Biochemist: The target is a chitinase from Sulfurimonas sp.: MKKVNRATLIEMIKNNVDITDVDTSGITDMSELFEGCMTFNQNISGWDVSNVENMYEMFYECEEFNQDISKWDVSNVKDMSYMLSECVLFSQDISKWDVSSVEDMDDIFRGCEIVEENKPKFNK

The starting nanobody, numbered sequentially along its chain, is: EVQLQASGGGLVQAGGSLRLSCAASRSISIDDLMGWYRQAPGKQRELVASIIGEDFKMYPDSVKGRFAISRDNAENTVYLQMNSLKPEDTAVYYCNTLNGRGNSFWGQGTQVTVSS

The two are predicted to dock like this:
């Protein structure tokens, strides 16, 4: 796997190339990464997101996105606001995510099919 | 600051081949993204090949199997081998580099014209 930085990853997404096997371990900011990418649904379950702190609007309006991200280590994420907003098909079971570090959680699931049993429990 | 110079364009019959070269004015980090883009009249610029390092190569489906990107770090040069050319490959071809800070540098284009 080739290690990529945020700028390179944004350009790869813009050009719709295969991003399933890139090494994301060096990235701390994934805010807006797929914002508005309405047809995006590549299998990114294998991404290392353990150092990510910001997922603000990461998949905002990814209307076709429904990949299994349940195994992601989100324990360092602080901002998840609108992360899956308008992901109309997203229904994966992410109830086991460690969201204890999340400080901003506005409207994460607005417009999603995800049922309450599959949502993580936020400490508020 | 890096300056990029693309060359090798020209007129070729359908089914033919061309090799484009992109020379950089200075060393480009092996971790920087380098790529070839094209723009036909009235269309948006589109990626046709990109490379990180020597081995991590990416292509859109429209050129996969026909185009090959390679990099010669000793010469500060990136190449695009274009085989099985089609009239729809007619465009101005540009090379580009993107560094880790998000700074993008573009070369002047080279015209490729594929006749039927």
């Amino acid at each position: 796997m080739k290690k990529v930085n945020r700028a390179t990853l944004i350009e790869m997404i813009k050009n719709n190339v295969d991003i399933t096997d890139v090494d994301t371990s060096g990235i701390t900011d994934m805010s807006e990464l797929f914002e508005g990418c309405m047809t995006f649904n590549q299998n990114i379950s294998g991404w290392d997101v353990s150092n990510v702190e910001n997922m603000y609007e990461m998949f905002y309006e990814c209307e076709e996105f429904n990949q299994d991200i349940s195994k992601w280590d989100v324990s360092n994420v602080k901002d998840m606001s609108y992360m899956l907003s308008e992901c109309v098909l997203f229904s994966q079971d992410i109830s086991k995510w460690d969201v204890s570090s999340v400080e901003d959680m506005d409207d994460i699931f607005r417009g999603c099919e995800i049922v309450e049993e599959n949502k993580p429990k936020f400490n508020k | 600051e890096v300056q990029l110079q693309a060359s090798g364009g020209g007129l070729v019959q359908a089914g033919g081949s061309l090799r484009l070269s992109c020379a950089a004015s200075r060393s480009i980090s092996i971790d920087d993204l380098m790529g070839w883009y094209r723009q036909a009249p009235g269309k948006q610029r589109e990626l046709v090949a990109s490379i990180i390092g020597e081995d991590f190569k990416m292509y859109p489906d429209s050129v996969k199997g026909r185009f090959a990107i390679s990099r010669d770090n000793a010469e500060n040069t990136v190449y695009l081998q274009m085989n099985s050319l089609k009239p729809e490959d007619t465009a101005v071809y540009y090379c580009n580099t993107l560094n880790g800070r998000g700074n993008s540098f573009w070369g002047q284009g080279t015209q490729v014209t594929v006749s039927s």

Structural biologist: All structures and effects on binding here are computed, not measured, and reflect how a structure predictor judges the interface.

Biochemist: What does L33V+I52L+F56H+G102F do to the nanobody?

Structural biologist: It is predicted to bind worse. Originally, binder Leu33 rests against target Glu11, while binder Ile52 and Phe56 meet target Lys2. The mutant has no reliable pose, so its contacts cannot show which mutation is responsible.

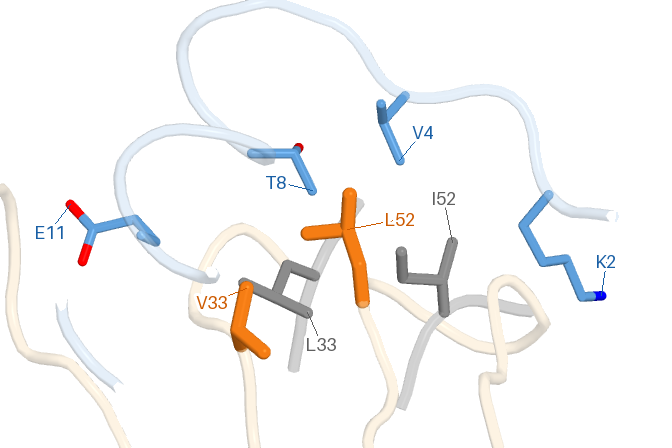
L33V and I52L near target Lys2 and Glu11, with old side chains gray, new ones orange and target residues blue. Here and below, any dashes link polar atoms that lie close in one sampled model; the description keeps to bonds found in a majority of the models.

Biochemist: And I52L alone?

Structural biologist: That comes out far ahead in the prediction and becomes the baseline. Both isomers at this CDR2 position lie against target Lys2, and binder Asp31 loses its salt bridge to that lysine. Leucine's shape may suit the lysine's hydrocarbon stem better, but the contacts don't explain the gain.

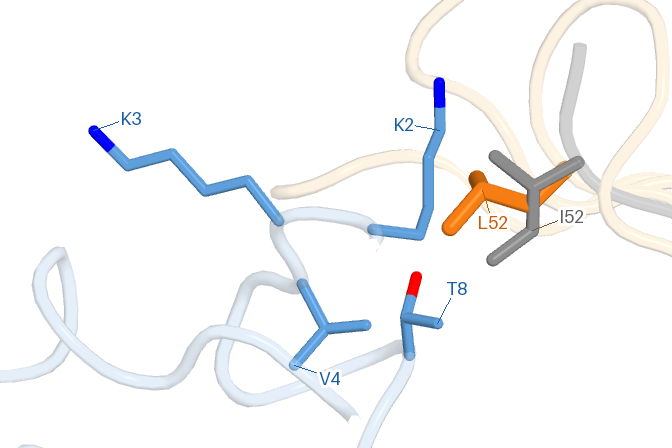
I52L beside target Lys2, Val4 and Thr8.

Biochemist: What about adding D31E+L33I+L98I+G100H?

Structural biologist: It scores far below the baseline. Binder Leu33 normally covers Thr8 and Glu11 on the target's helix, and binder Leu98 covers its Ala7 and Glu11. The mutant cannot be placed confidently. Branching nearer the backbone might spoil that fit, though the other mutations could also matter.

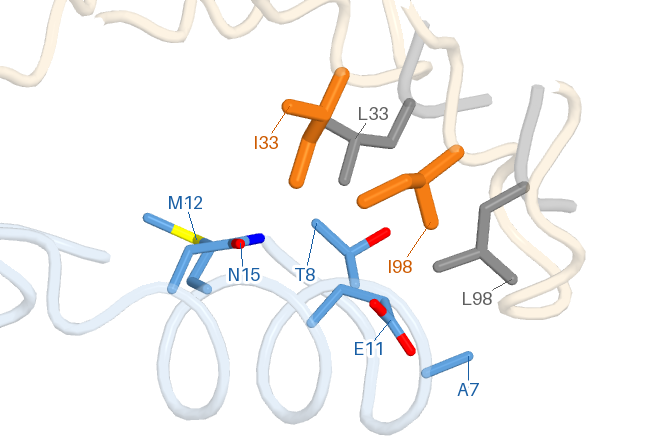
L33I and L98I near target Ala7, Thr8 and Glu11.

Biochemist: How does L33H+L52E+M58Y+G102I fare?

Structural biologist: Predicted binding is much weaker, with no dependable pose. The baseline's Leu33, Leu52 and Met58 all provide nonpolar packing, the last against target Met12 and Val17. More polar replacements may be costly to bury, even with target Lys2 available to pair with glutamate.

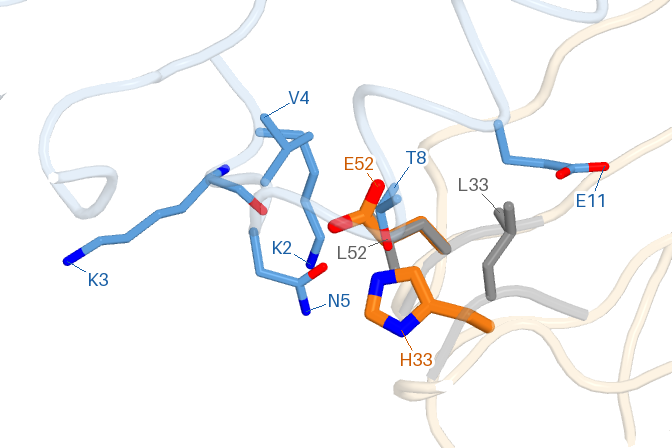
L52E and L33H laid onto the baseline pose, near target Lys2, Thr8 and Glu11.

Biochemist: What happens with M34R+M58I+G100A+N103R?

Structural biologist: It scores about level, so the baseline stays. Binder Ile58 keeps methionine's contacts with target Met12 and Val17, and binder Ala100 only grazes the target, as glycine does. Neither arginine finds a steady partner, and binder Tyr37 loses its hydrogen bond to target Asn15.

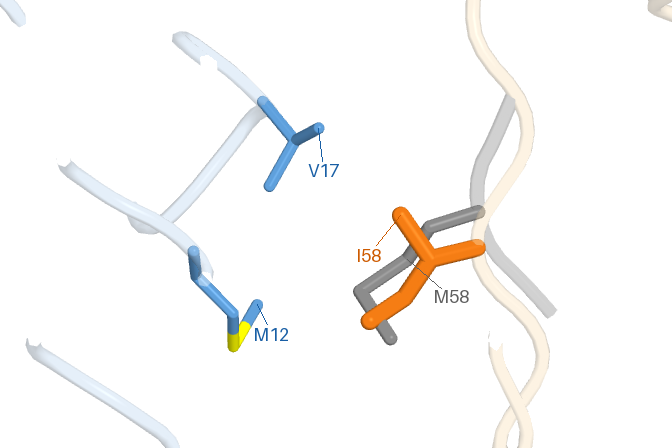
M58I beside target Met12 and Val17.

Biochemist: And S104R, in CDR3?

Structural biologist: That is expected to hurt. Binder Ser104 has no steady contact, whereas arginine forms a salt bridge with target Glu11. However, binder Tyr37 loses its hydrogen bond to target Asn15. The new charge pair may not repay the cost of desolvating and ordering a long side chain.

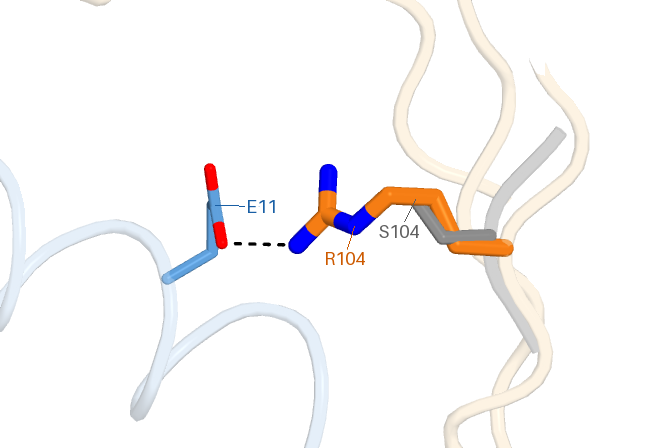
S104R beside target Glu11.

Biochemist: What about S29P+G100P+G102A+S104R?

Structural biologist: This mutant is predicted to bind better, and all four mutations carry forward. Binder Pro100 settles against target Asn5, which glycine only brushes, and binder Asp31 gains a backbone hydrogen bond to the same residue. The binder's Pro29 makes no steady contact, and its Ala102 still just skims target Ala7.

The salt bridge appears and the Tyr37 bond disappears as with S104R alone, so the other three mutations seem to supply the gain between them, perhaps by stiffening the loops.

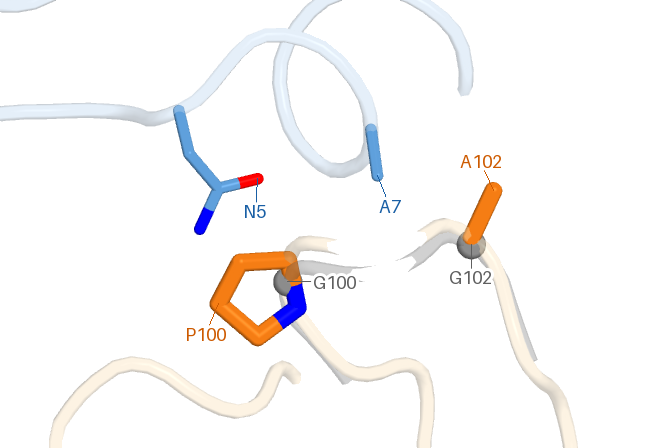
G100P and G102A near target Asn5 and Ala7.

Biochemist: From there, what does L33R+F56Y do?

Structural biologist: It falls far behind in the prediction, and its placement is uncertain. In the baseline, binder Phe56 lies against target Lys2, Met12 and Val22. Tyrosine would bring a hydroxyl to that largely greasy patch, while arginine would put a charge where binder Leu33 meets the helix. Either could be the problem.

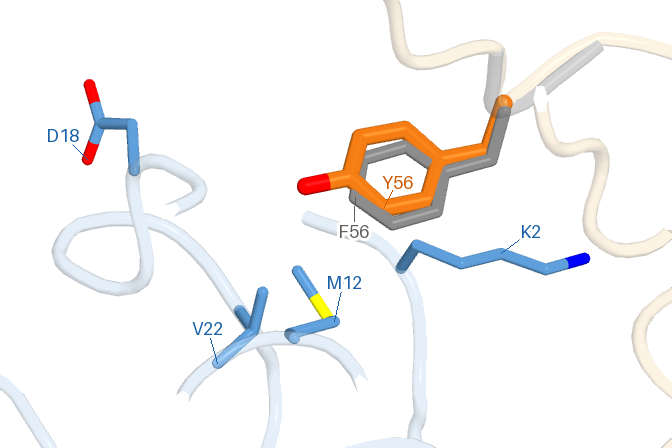
F56Y laid onto the baseline pose, near target Lys2, Met12 and Val22.

Biochemist: And F56W+L98V+N99I+P100F?

Structural biologist: Binding is predicted to weaken sharply, and no clear pose emerges. Tryptophan may crowd the site that binder Phe56 fills, valine may fall short of target Ala7 and Glu11, and the proline against target Asn5 is gone. These effects cannot be separated.

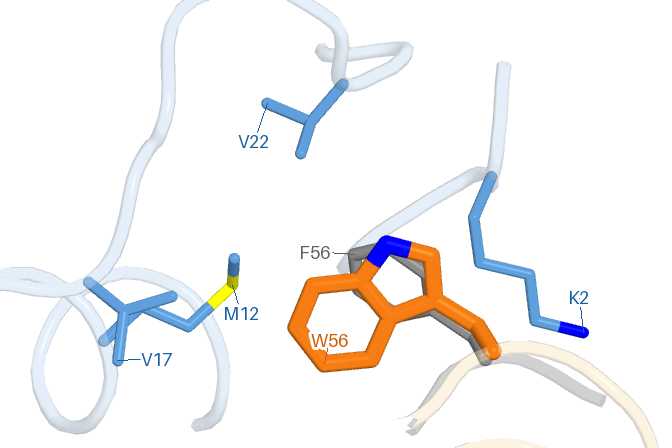
F56W laid onto the baseline pose, near target Lys2, Met12, Val17 and Val22.

Biochemist: How about I30D+N99T?

Structural biologist: It scores above the baseline and replaces it. Binder position 30 in CDR1 has no steady target contact before or after, and position 99 in CDR3 only brushes target Ala7 either way. An effect on loop shape is possible, but the contacts offer no explanation.

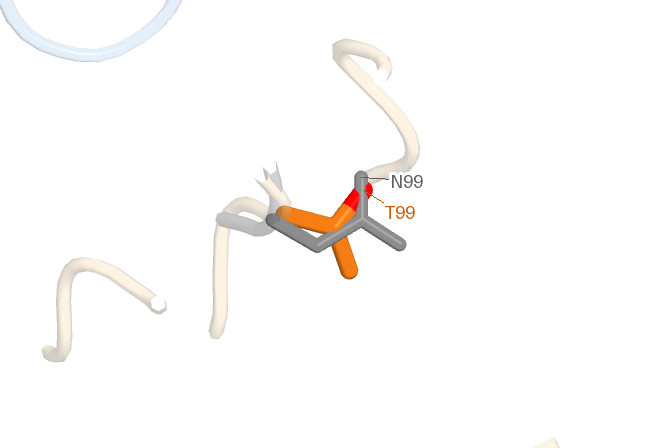
N99T, with no target residue close enough to be drawn.

Biochemist: What comes of D31G+L52T+P100I+A102N?

Structural biologist: It is predicted to bind much worse, without a trustworthy pose. The baseline uses its Asp31 and Pro100 to engage target Asn5, and its Leu52 to cover target Lys2. A smaller, polar threonine and looser loops might undermine both contacts.

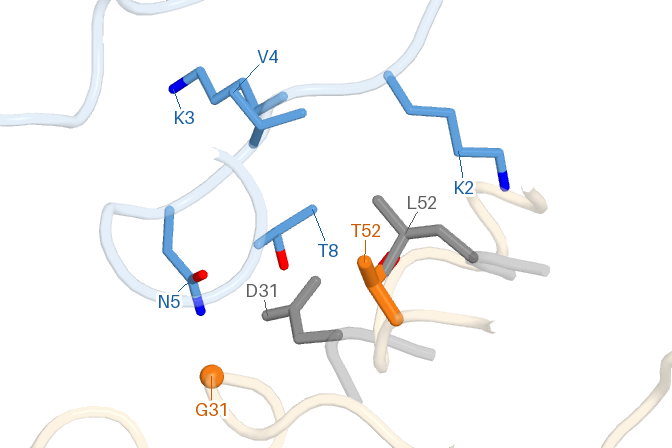
L52T and D31G near target Lys2, Val4 and Asn5.

Biochemist: And K57T+M58I?

Structural biologist: Predicted binding is essentially unchanged, so neither is kept. Binder position 57 has no steady partner as lysine or threonine, and isoleucine takes over methionine's packing against target Met12 and Val17.

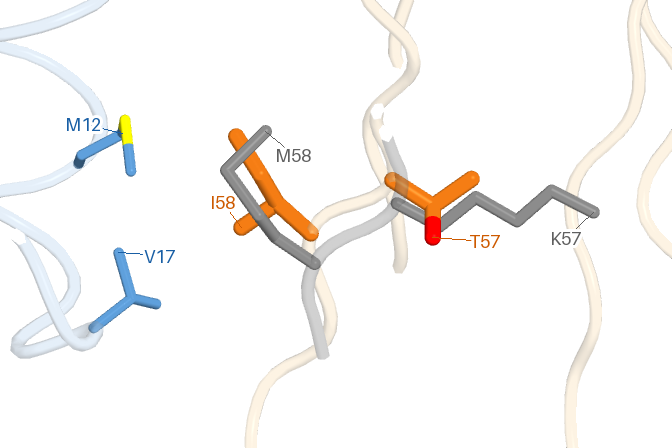
M58I and K57T with target Met12 and Val17.

Biochemist: What about M34R+E54D+M58I+R101E?

Structural biologist: It scores about the same, and the baseline stands. Binder positions 34, 54 and 101 make no lasting target contact, which may be why even charge changes are tolerated. Binder Ile58 holds the same hydrophobic patch, and binder Leu52 gains contact with target Val4.

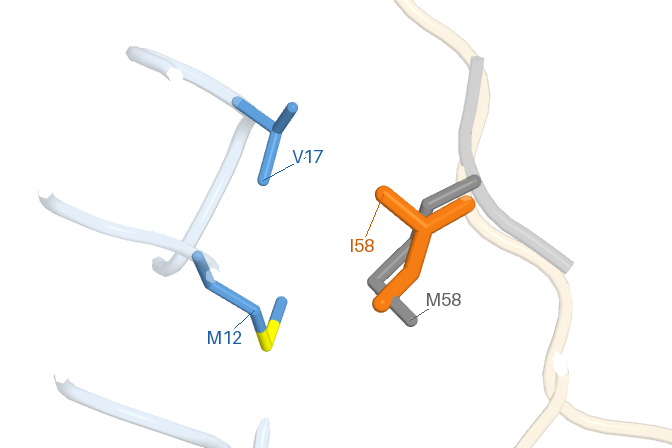
M58I against target Met12 and Val17.

Biochemist: What does M58I do by itself?

Structural biologist: It makes no appreciable difference to the prediction, so methionine stays. Both side chains cover target Met12 and Val17, suggesting that either supplies enough nonpolar surface. Binder Phe56 also picks up target Val22, a contact the current baseline lacks, without evident benefit.

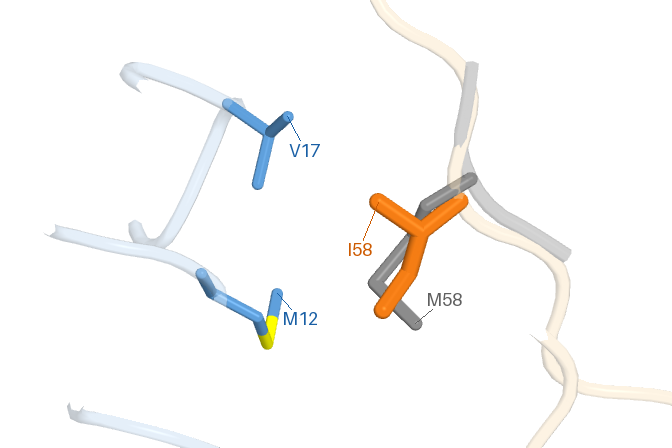
M58I next to target Met12 and Val17.

Biochemist: How does L33I+F56I+M58L+P100T compare?

Structural biologist: It comes out far behind, with no settled pose predicted. Binder positions 33, 56 and 58 remain hydrophobic, so greasiness there is apparently not enough. The cost could lie in changed shapes against target Thr8, Glu11, Lys2 and Met12, or in losing the proline beside target Asn5.

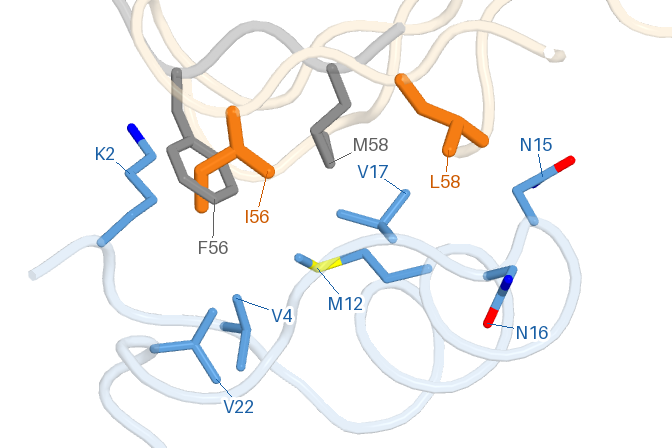
F56I and M58L near target Lys2, Met12, Val17 and Val22.

Biochemist: And F56E+L98Y?

Structural biologist: That pair is expected to hurt badly, and the mutant's pose is unresolved. Glutamate would put a charge where binder Phe56 touches target Met12, and tyrosine may be too bulky where binder Leu98 meets target Ala7 and Glu11.

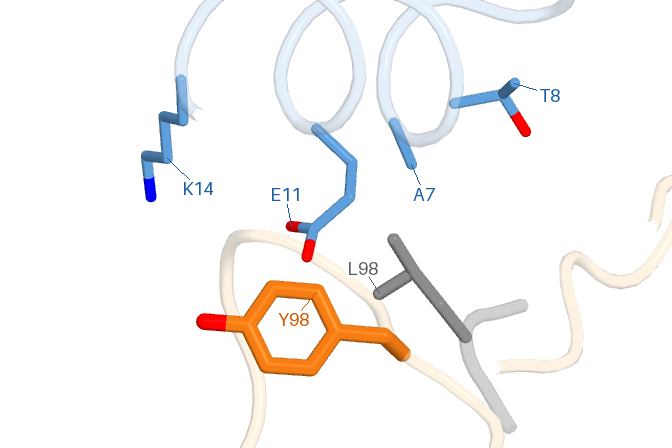
L98Y laid onto the baseline pose, near target Ala7, Glu11 and Lys14.

Biochemist: What about D31H+L98K+A102L+R104N?

Structural biologist: It scores far below the baseline and cannot be positioned reliably. Asparagine cannot reproduce binder Arg104's salt bridge to target Glu11, and lysine replaces the nonpolar Leu98 against the helix. Binder Asp31's backbone bond to target Asn5 might also suffer, but no single cause is isolated.

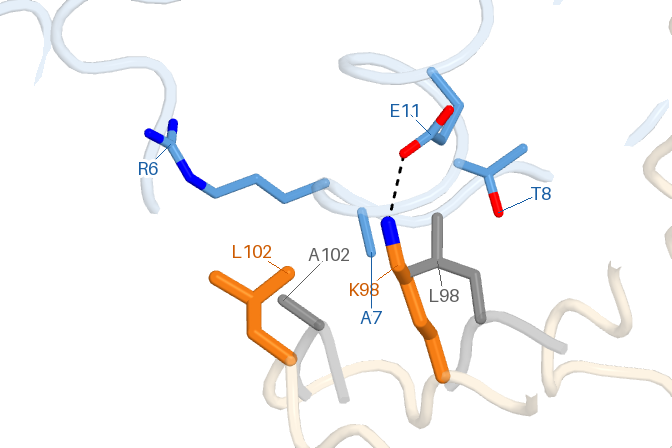
L98K and A102L near target Arg6, Ala7, Thr8 and Glu11.

Biochemist: Which design is best overall?

Structural biologist: The one carrying S29P+I30D+I52L+N99T+G100P+G102A+S104R. It has a confidently modelled interface and is predicted to bind far better than the start: EVQLQASGGGLVQAGGSLRLSCAASRSIPDDDLMGWYRQAPGKQRELVASILGEDFKMYPDSVKGRFAISRDNAENTVYLQMNSLKPEDTAVYYCNTLTPRANRFWGQGTQVTVSS

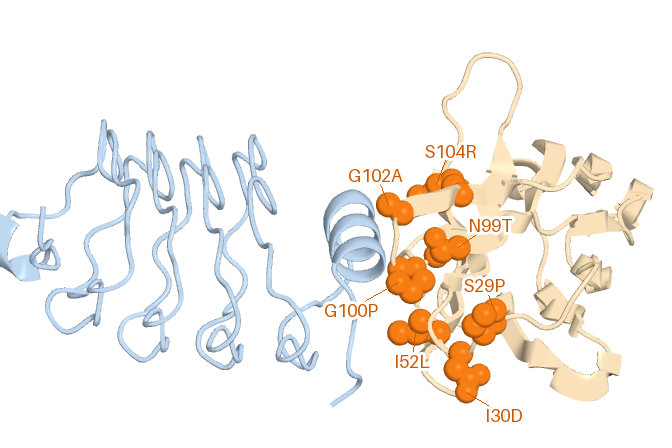
The final complex, with the target pale blue, the binder pale orange and side chains that differ from the start as orange spheres.

Biochemist: So what does this target want from a binder?

Structural biologist: The predictions favor nonpolar side chains of particular shapes. The binder's Leu33 and Leu98 cover the target helix around Ala7, Thr8 and Glu11, and its Phe56 spans target Lys2 and Met12. Leucine over isoleucine at binder position 52, against target Lys2, is the clearest single preference, while position 58 accepts methionine or isoleucine. From the framework, Tyr37 hydrogen-bonds to target Glu11 and Leu47 rests on target Asn15.

Around that core, binder Pro100 and a backbone bond from Asp31 engage target Asn5, though their support comes only from a combined mutant. Binder Arg104 pairs with target Glu11, but is unfavorable when introduced alone.

The predictions argue against disturbing the core. Every mutant that alters binder position 33, 56 or 98, or makes 52 polar, scores worse, although each carries other mutations too. Positions without steady target contacts look like safer places to vary.